Editing an antibody Fv against a Bacteroidales sorting domain

The target is the secretion system C-terminal sorting domain-containing protein of a Bacteroidales bacterium.

Target sequence: MKKLKSGSSTSKGSTNSKSDAEETNSNSATLEQNTPNPFTQKTEIRFFIPEAFSHAMIYIYNMRGMQIKSISIPEKGYGTITINGSDLQAGMYLYTLIVDGKEVDTKRMILTQ

Starting heavy (HC) and light (LC) variable domains, each numbered sequentially: VH: DVQLQESGPSLVKPSQTLSLTCSVTGDSIFFGFRSWIRKFPGNRLEYMGYVFSTSFKEYNPSLKSRISITRDTSKNQYYLDLNSVTTEDTATYYCANFIADYWGQGTLVTVSA VL: DIVLTQSPATLSVTPGNSVSLSCRASQSVSKFLHWYQQKSHESPRLLIKYASERDSGIPSRFRGRGRGTRFRLSINSVETEDFGMYFCQQNFSDTATFGGGTKLEIK

In silico complex, binder last:
């Protein structure tokens, strides 16, 4: 087992806890809402990639569904990417985390002047 | 050249489910927001909702308990299901992309006993 | 929901004259306000996106202005092909909404 700190589930018996969202963090990739949103100059997208996965990408789509940016995520664990508003036209965008060829999550971001 | 074409019944009885298909040619539905918009008698337009991906779709809150928008990328088609219709759902239904720069021709659906 | 109020409801004009159509939002939509035209027996057509950007192929006589809550569509030297319905639409909020429309008709 290699793994390092990919976080195996903490324990199995505790989960009826309507109390707990934390159990999912160790075994699944996550994608957060960009901050700030809306943004004018820069925004950050935070994510988590478990050690068990091989390939992670974030794709950015415009409102016609065209992929306008692709960002490779080479490292595992928690990470952040920065999107510069100067690289894009004002508008609404979606960004999608794809891990090992499968969509994990998609969020909306809004670039204003 | 992108074409969108609605198909489905032109008459539906109250309390039934209205089911429509949008067939897309000239573009893949993997890319883009695939939406439904309707026009009531009296020229009022209503944005019903869209699907972007398996995990990302948004519905008009006024329809949220009754609407489902789904897609089949292998057929390059997407679908509207509107449950529990009443005569107030009589409208011309359009499929369109978000920021609708492509619209289907529209299909009139009458809800009548 | 963001309510868009269009005025006037009907606008009668002689071809060759210019008109201005208004769209007011109940709260700010920044620049995320778009204009559509619908002629009789046709599907709607996008004219202006993001308040002021003409869509491809739209004649320069159509001009959009505004930001926040107040927007206008101007049509300089109206042509006979311009008669029909005009709608504004916002997509700033999670739920896109349309205005009630302005009918542009021959005087």
């Amino acid at each position: 087992m290699k793994k390092l700190k990919s976080g195996s589930s903490t324990s199995k018996g505790s989960t009826n806890s309507k109390s707990d969202a934390e159990e999912t963090n160790s075994n699944s990739a996550t994608l957060e809402q960009n901050t700030p949103n809306p943004f004018t100059q820069k925004t950050e997208i935070r994510f988590f990639i478990p050690e068990a996965f091989s390939h992670a990408m974030i794709y950015i789509y415009n409102m016609r569904g065209m992929q306008i940016k692709s960002i490779s995520i080479p490292e595992k664990g928690y990470g952040t990417i920065t999107i510069n508003g100067s690289d894009l036209q004002a508008g609404m965008y979606l960004y999608t985390l794809i891990v090992d060829g499968k969509e994990v999550d998609t969020k909306r971001m809004i670039l204003t002047q | 050249d992108v074409q969108l074409q609605e198909s489905g019944p032109s008459l539906v009885k109250p309390s039934q489910t209205l089911s429509l298909t949008c067939s897309v040619t000239g573009d893949s539905i993997f890319f883009g927001f695939r939406s439904w918009i309707r026009k009531f008698p009296g020229n009022r337009l209503e944005y019903m909702g869209y699907v972007f991906s398996t995990s990302f779709k948004e519905y008009n809150p006024s329809l949220k308990s009754r609407i489902s928008i789904t897609r089949d990328t292998s057929k390059n088609q997407y679908y509207l299901d509107l449950n529990s219709v009443t005569t107030e759902d009589t409208a011309t239904y359009y499929c369109a992309n978000f920021i609708a720069d492509y619209w289907g021709q529209g299909t009139l659906v009458t809800v009548s006993a | 929901d963001i309510v868009l109020t269009q005025s006037p409801a009907t606008l009668s004009v002689t071809p060759g004259n210019s008109v201005s159509l208004s769209c007011r939002a109940s709260q700010s939509v920044s620049k995320f306000l778009h204009w559509y035209q619908q002629k009789s027996h046709e599907s709607p057509r996008l004219l202006i996106k993001y308040a002021s950007e003409r869509d491809s192929g739209i004649p320069s006589r159509f001009r959009g202005r505004g930001r926040g809550t107040r927007f206008r569509l101007s049509i300089n030297s109206v042509e006979t092909e311009d008669f029909g319905m005009y709608f504004c639409q916002q997509n700033f909020s999670d739920t896109a909404t349309f205005g009630g429309g302005t009918k542009l008709e021959i005087k």

All structures and effects described here are a model's predictions, and none has been verified by measurement.

1. After HC F33V and HC S55T, the binder is predicted to gain affinity over the starting design. In CDR-H1, HC Phe33 lay against target Met63 and Leu94. Valine gives up Leu94 but adds a backbone-to-backbone hydrogen bond with Met63, perhaps because a smaller side chain lets the backbones approach. In CDR-H2, HC Thr55 keeps serine's hydrogen bond to target Glu103 and adds packing there. The binder repositions, and neither edit can be credited alone. Both are carried forward.

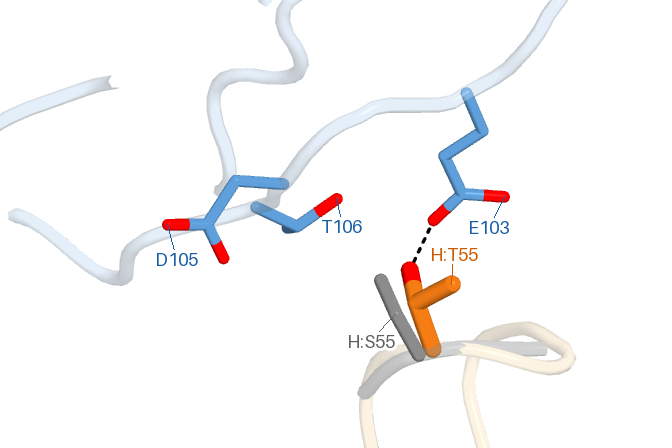
HC S55T near target Glu103, Asp105 and Thr106, with the old side chain gray, the new one orange and target residues blue. Throughout, dashed lines are the polar contacts of just the one model drawn; some don't hold up in repeat predictions, and the text doesn't count them.

2. For the design with HC F31Y, HC F56P and LC F92H, we'd expect binding to be far weaker than for the best design so far. The three phenylalanines touched target Gly65, Leu94/Thr106 and Pro38/Ile110, respectively. The model now finds no reliable placement for the binder, so the cause cannot be traced, though proline both removes a ring and constrains the CDR-H2 backbone.

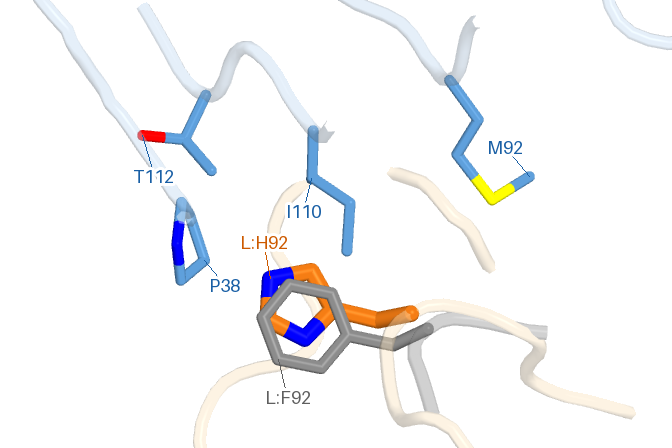
LC F92H with target Pro38, Met92, Ile110 and Thr112.

3. HC Y50A, HC F56V and HC N97Q likely make the binder looser than the best design so far. HC Ala50 loses tyrosine's faint contacts, and HC Val56 reaches target Thr106 but no longer Leu94. HC Gln97 newly hydrogen-bonds to the target Arg64 backbone, while the binder moves and HC Thr55 loses its bond to target Glu103. Poorer coverage of hydrophobic Leu94 is one possible cause.

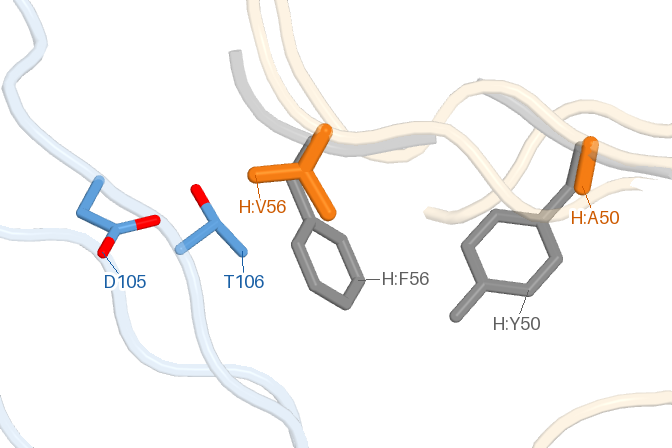
HC F56V and HC Y50A near target Asp105 and Thr106, with the old binder laid onto the new pose.

4. As far as binding the target goes, HC F56L is predicted to be neutral. Leucine reaches target Leu94 and Thr106 as phenylalanine does, suggesting that a sizeable aliphatic group can replace the ring. HC Thr55 gains hydrogen bonds to target Thr106, while HC Glu58 loses its salt bridge to target Arg108. The edit is not kept.

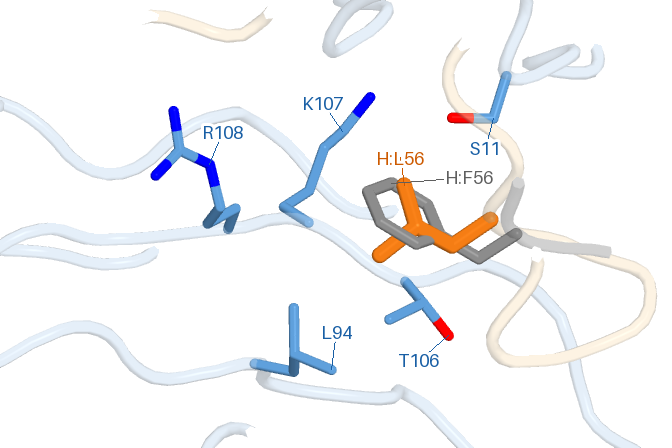
HC F56L with target Leu94, Thr106, Lys107 and Arg108.

5. Flagging LC F92Y: probably indistinguishable in affinity from the best design so far, which stands. This CDR-L3 ring still rests on target Pro38 and Ile110, and its backbone still hydrogen-bonds to target Arg108. The added hydroxyl appears to be accommodated without finding a partner.

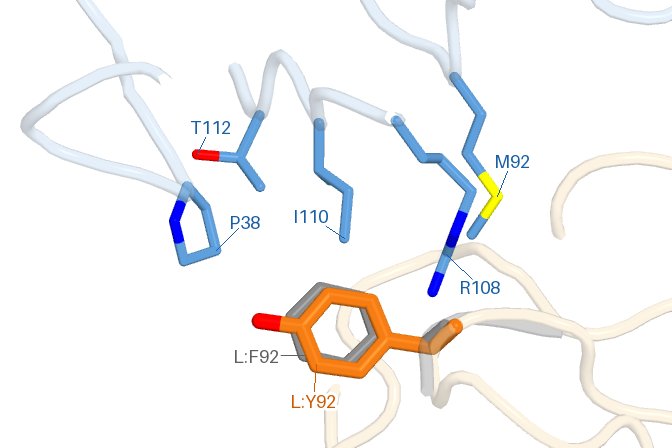
LC F92Y with target Pro38, Arg108 and Ile110.

6. After LC S93G, the modelled interface is plausibly as stable as before. The hydrogen bond to target Arg108 comes from the backbone, so glycine can make it too. The binder settles differently, with extra contacts from HC Thr55 and Phe56 but no evident benefit. Serine stays.

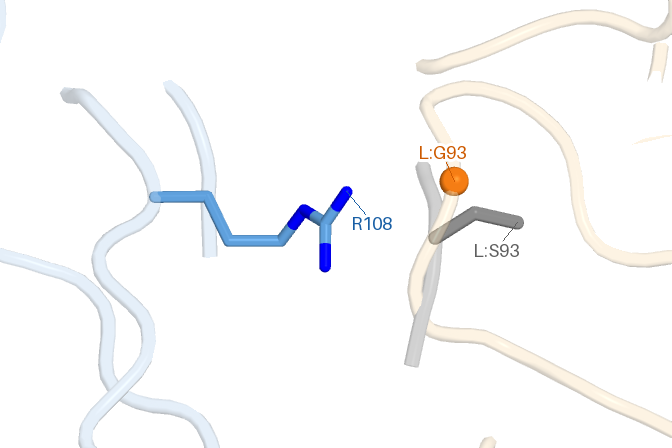
LC S93G beside target Arg108.

7. After HC F98W and LC F92M, the binder is expected to match the affinity of the best design so far. In CDR-H3, tryptophan covers the same target Met63 and Met92 as phenylalanine. LC Met92 keeps target Pro38 but loses Ile110 and the backbone bond to Arg108, while LC Ser30 picks up target Thr112. Both sites seem to accept other large hydrophobic residues. Neither edit is kept.

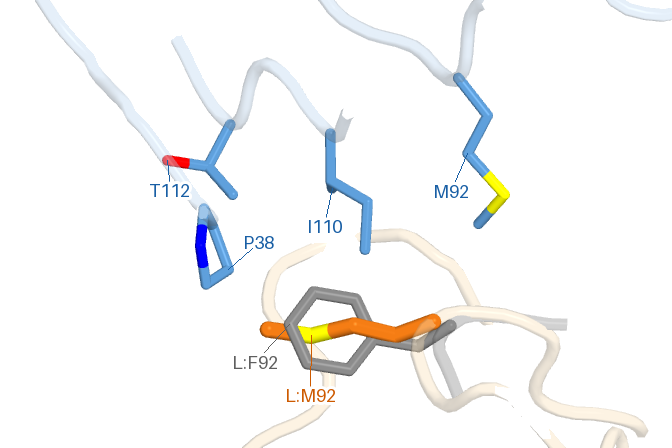
LC F92M with target Pro38, Met92, Ile110 and Thr112.

8. For the design with HC T55V and HC F98W, we'd expect binding on par with the best design so far. Valine has threonine's shape without its hydroxyl, so it stays against target Glu103 but cannot hydrogen-bond to it. HC Trp98 again covers both target methionines. The hydrogen bond seems dispensable, unless tryptophan masks its loss. Both edits are dropped.

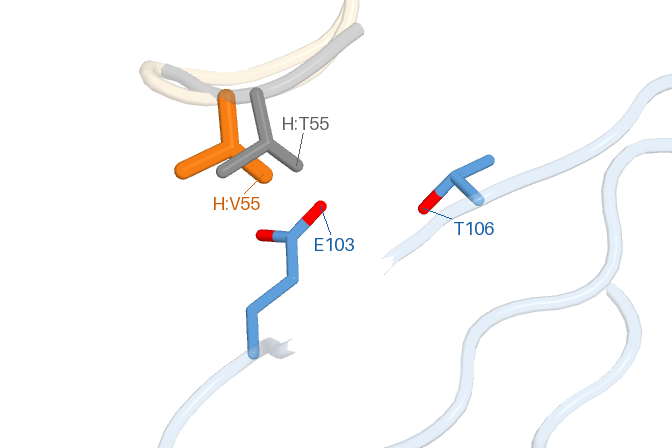
HC T55V beside target Glu103 and Thr106.

9. HC F31R likely makes the binder tighter than the best design so far. Phenylalanine contacted only target Gly65, whereas the long arginine side chain also lies against Tyr61, which may explain the gain. Elsewhere, HC Thr55 adds contact with target Asp105 and a hydrogen bond to Thr106, while HC Phe98 loses target Met92. The edit is carried forward.

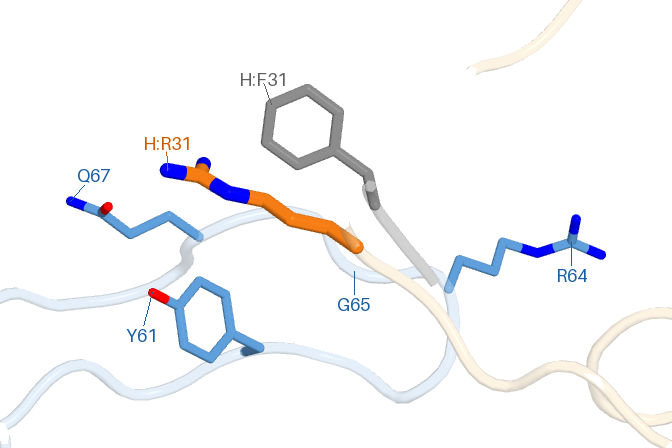
HC F31R with target Tyr61, Arg64, Gly65 and Gln67.

10. For binding the target, HC Y50P is predicted to be neutral. Tyrosine only grazed target Met63 and Arg108, and proline makes no lasting contact. HC Arg31 loses target Tyr61 and Gly65, possibly offset by new contacts, including a hydrogen bond from HC Ser53 to target Thr106. Tyrosine stays.

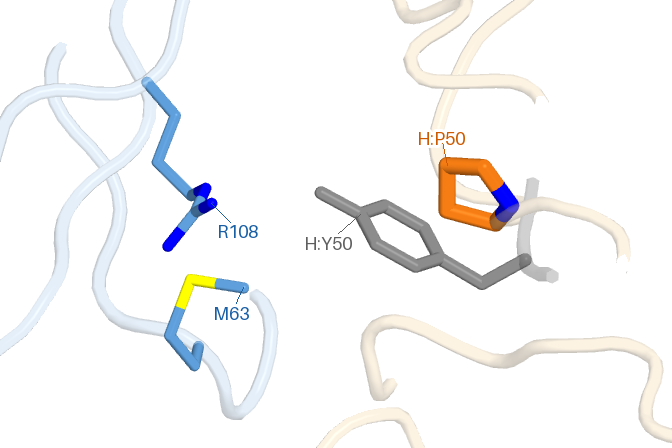
HC Y50P near target Met63 and Arg108.

11. Flagging HC T54S: probably no different in affinity from the best design so far. Both residues only brush target Glu103, so the missing methyl group presumably matters little. LC Arg67 gains a hydrogen bond to the target Thr112 backbone without apparent effect. The edit is not kept.

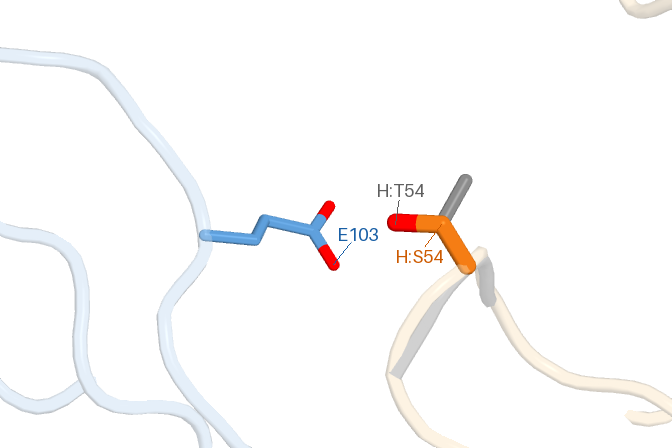
HC T54S near target Glu103.

12. After HC R31I, the modelled interface is plausibly less stable. Like the original phenylalanine, isoleucine touches target Gly65 but misses Tyr61, which suggests that arginine's reach or charge is useful here. HC Thr55 and LC Phe92 also lose hydrogen bonds to target Thr106 and Arg108, respectively, despite new LC contacts at target Thr112. Arginine stays.

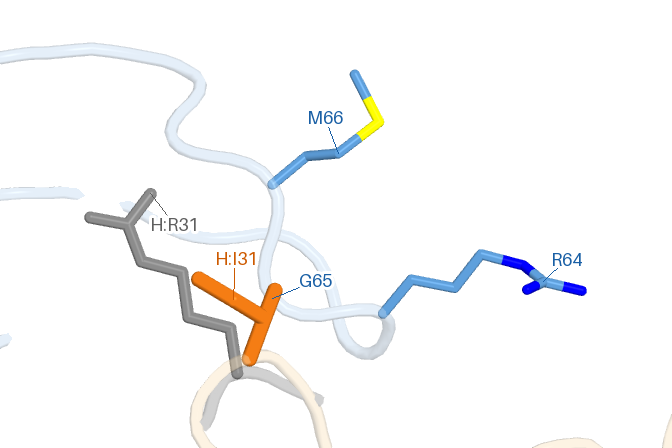
HC R31I near target Arg64, Gly65 and Met66, with the old binder laid onto the new pose.

13. After HC T54K, HC D101E and LC N91I, the binder is predicted to gain affinity over the best design so far. HC Lys54 hardly meets target Glu103, though its charge complements it. HC Glu101 keeps aspartate's salt bridge to target Arg64 on a longer side chain. LC Ile91 loses a backbone hydrogen bond to target Arg108 but offers target Met92 a hydrophobic partner in place of a polar amide. These contacts do not reveal which edit helps. All three are carried forward.

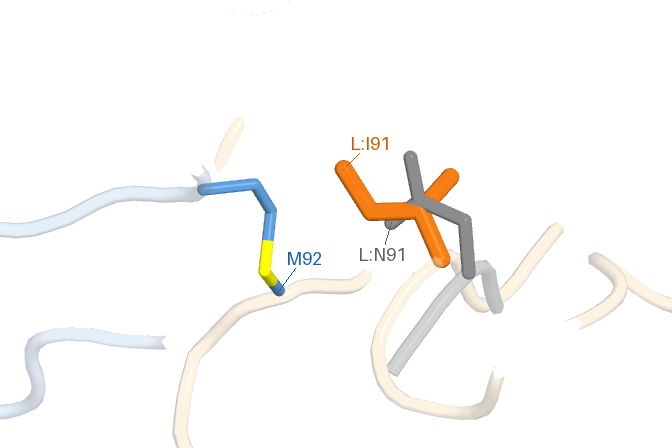
LC N91I beside target Met92, with the old binder laid onto the new pose.

14. For the design with HC F56L and LC S30Y, we'd expect binding comparable to the best design so far. HC Leu56 holds target Leu94 and Thr106 but misses Lys107. In CDR-L1, LC Tyr30 extends to target Pro38 and Thr112, where serine only skimmed Thr112. As the binder moves, HC Arg31 loses a salt bridge to target Glu103 and HC Ser53 gains a hydrogen bond there. The changes may cancel, and neither edit is kept.

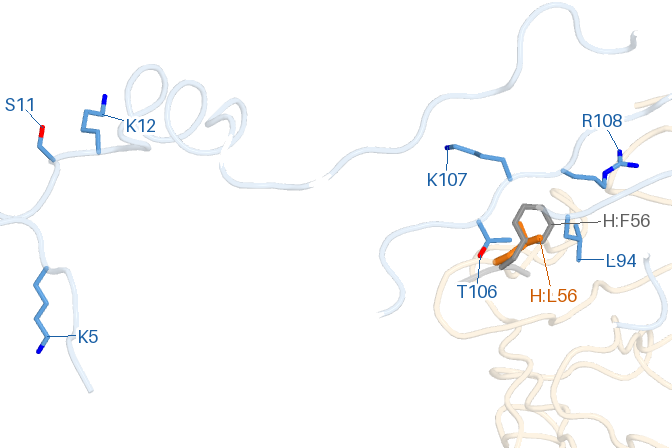
HC F56L with target Leu94, Thr106, Lys107 and Arg108.

15. HC I99L likely makes the binder looser than the best design so far. Either isomer has only marginal contact with target Arg64, so direct contacts do not explain the loss. Different branching may reshape CDR-H3: the binder repositions, and HC Phe52 trades target Met63 and Gly65 for Thr106. Isoleucine stays.

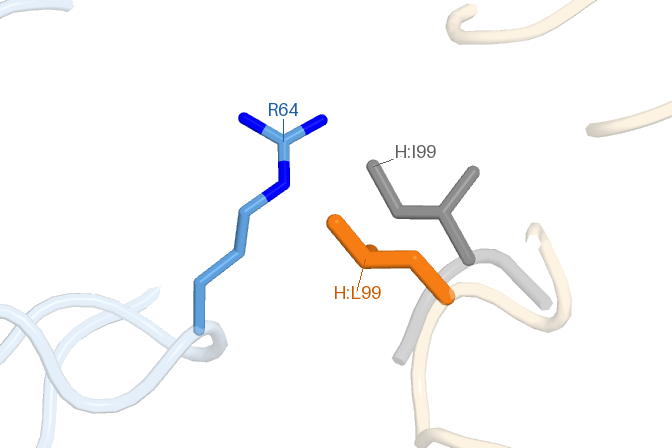
HC I99L near target Arg64.

16. As far as binding goes, HC K54I, HC F56T and LC I91S together are predicted to be strongly detrimental. HC Ile54 removes the positive charge near target Glu103. HC Thr56 retains only target Thr106, losing Leu94 and Lys107. LC Ser91 still touches target Met92 and regains the backbone bond to Arg108, but is small and polar. No edit is isolated, although every loss of Leu94 contact at HC position 56 accompanies a poorer prediction. All three are dropped.

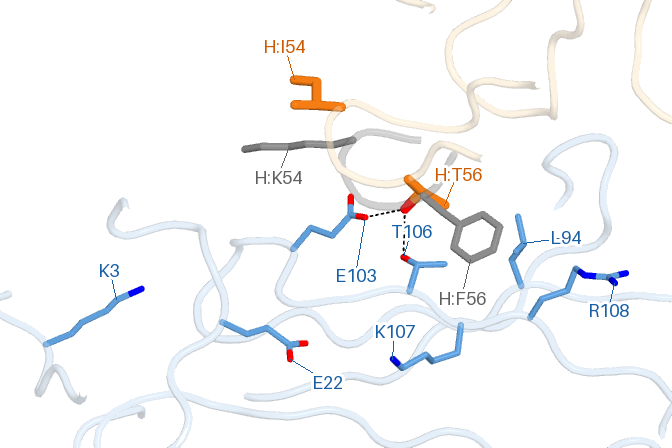
HC F56T and HC K54I with target Leu94, Glu103, Thr106 and Lys107.

17. Flagging LC S30Y with LC L33F: probably about as tight as the best design so far. LC Tyr30 rests on target Thr112, while LC position 33 stays clear of the target with either residue. The binder shifts, and the HC Arg31 salt bridge to target Glu103 is lost, perhaps offsetting the added packing. Neither edit is kept.

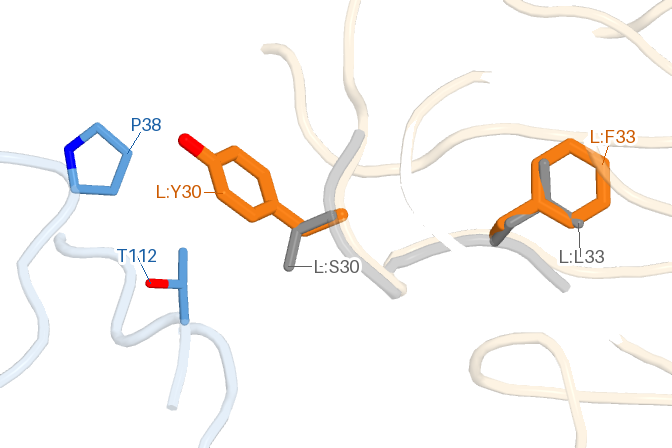
LC S30Y and LC L33F with target Pro38 and Thr112.

The best overall is design 13, carrying HC F31R, F33V, T54K, S55T and D101E plus LC N91I. Its interface is modelled with confidence, and it is predicted to bind far better than the starting design.

Final sequences: VH: DVQLQESGPSLVKPSQTLSLTCSVTGDSIFRGVRSWIRKFPGNRLEYMGYVFSKTFKEYNPSLKSRISITRDTSKNQYYLDLNSVTTEDTATYYCANFIAEYWGQGTLVTVSA VL: DIVLTQSPATLSVTPGNSVSLSCRASQSVSKFLHWYQQKSHESPRLLIKYASERDSGIPSRFRGRGRGTRFRLSINSVETEDFGMYFCQQIFSDTATFGGGTKLEIK

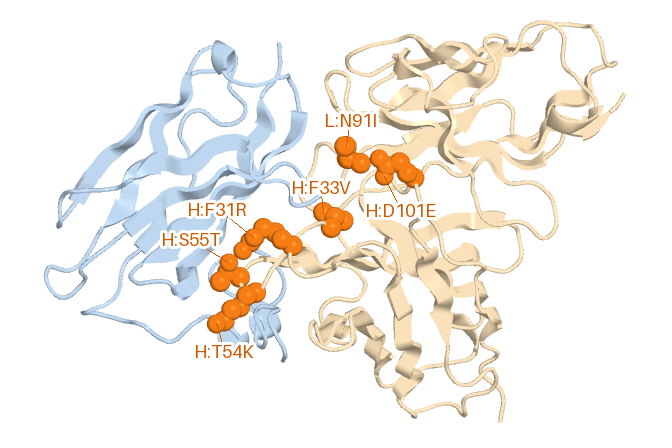
The final complex, with the target pale blue, the binder pale orange and side chains that differ from the start as orange spheres.

Against this target, the predictions favor hydrophobic cover for Tyr61, Met63, Met92, Leu94 and Ile110. HC Phe52, Phe56 and Phe98 and LC Phe32 and Ile91 supply much of it, while HC Val33 bonds to the target Met63 backbone. HC position 56 appears to need phenylalanine or leucine, long enough to reach target Leu94. LC position 92 accepts phenylalanine, tyrosine or methionine against target Pro38.

Around that patch, the predictions favor complementary charges: HC Arg31 spanning target Tyr61 and Glu103, HC Glu101 at target Arg64, and LC Asp94 at target Arg108. Threonine suits HC position 55, though valine seems tolerated. LC Lys49 remains close to the like-charged target Arg64, a possible liability that is untested.

The predictions argue against isoleucine at HC position 31 and leucine at HC position 99. Proline, valine and threonine at HC position 56 also look unfavorable, although each appears only alongside other edits. Added bulk at HC position 98 or LC position 30 brings no predicted gain in the combinations tried.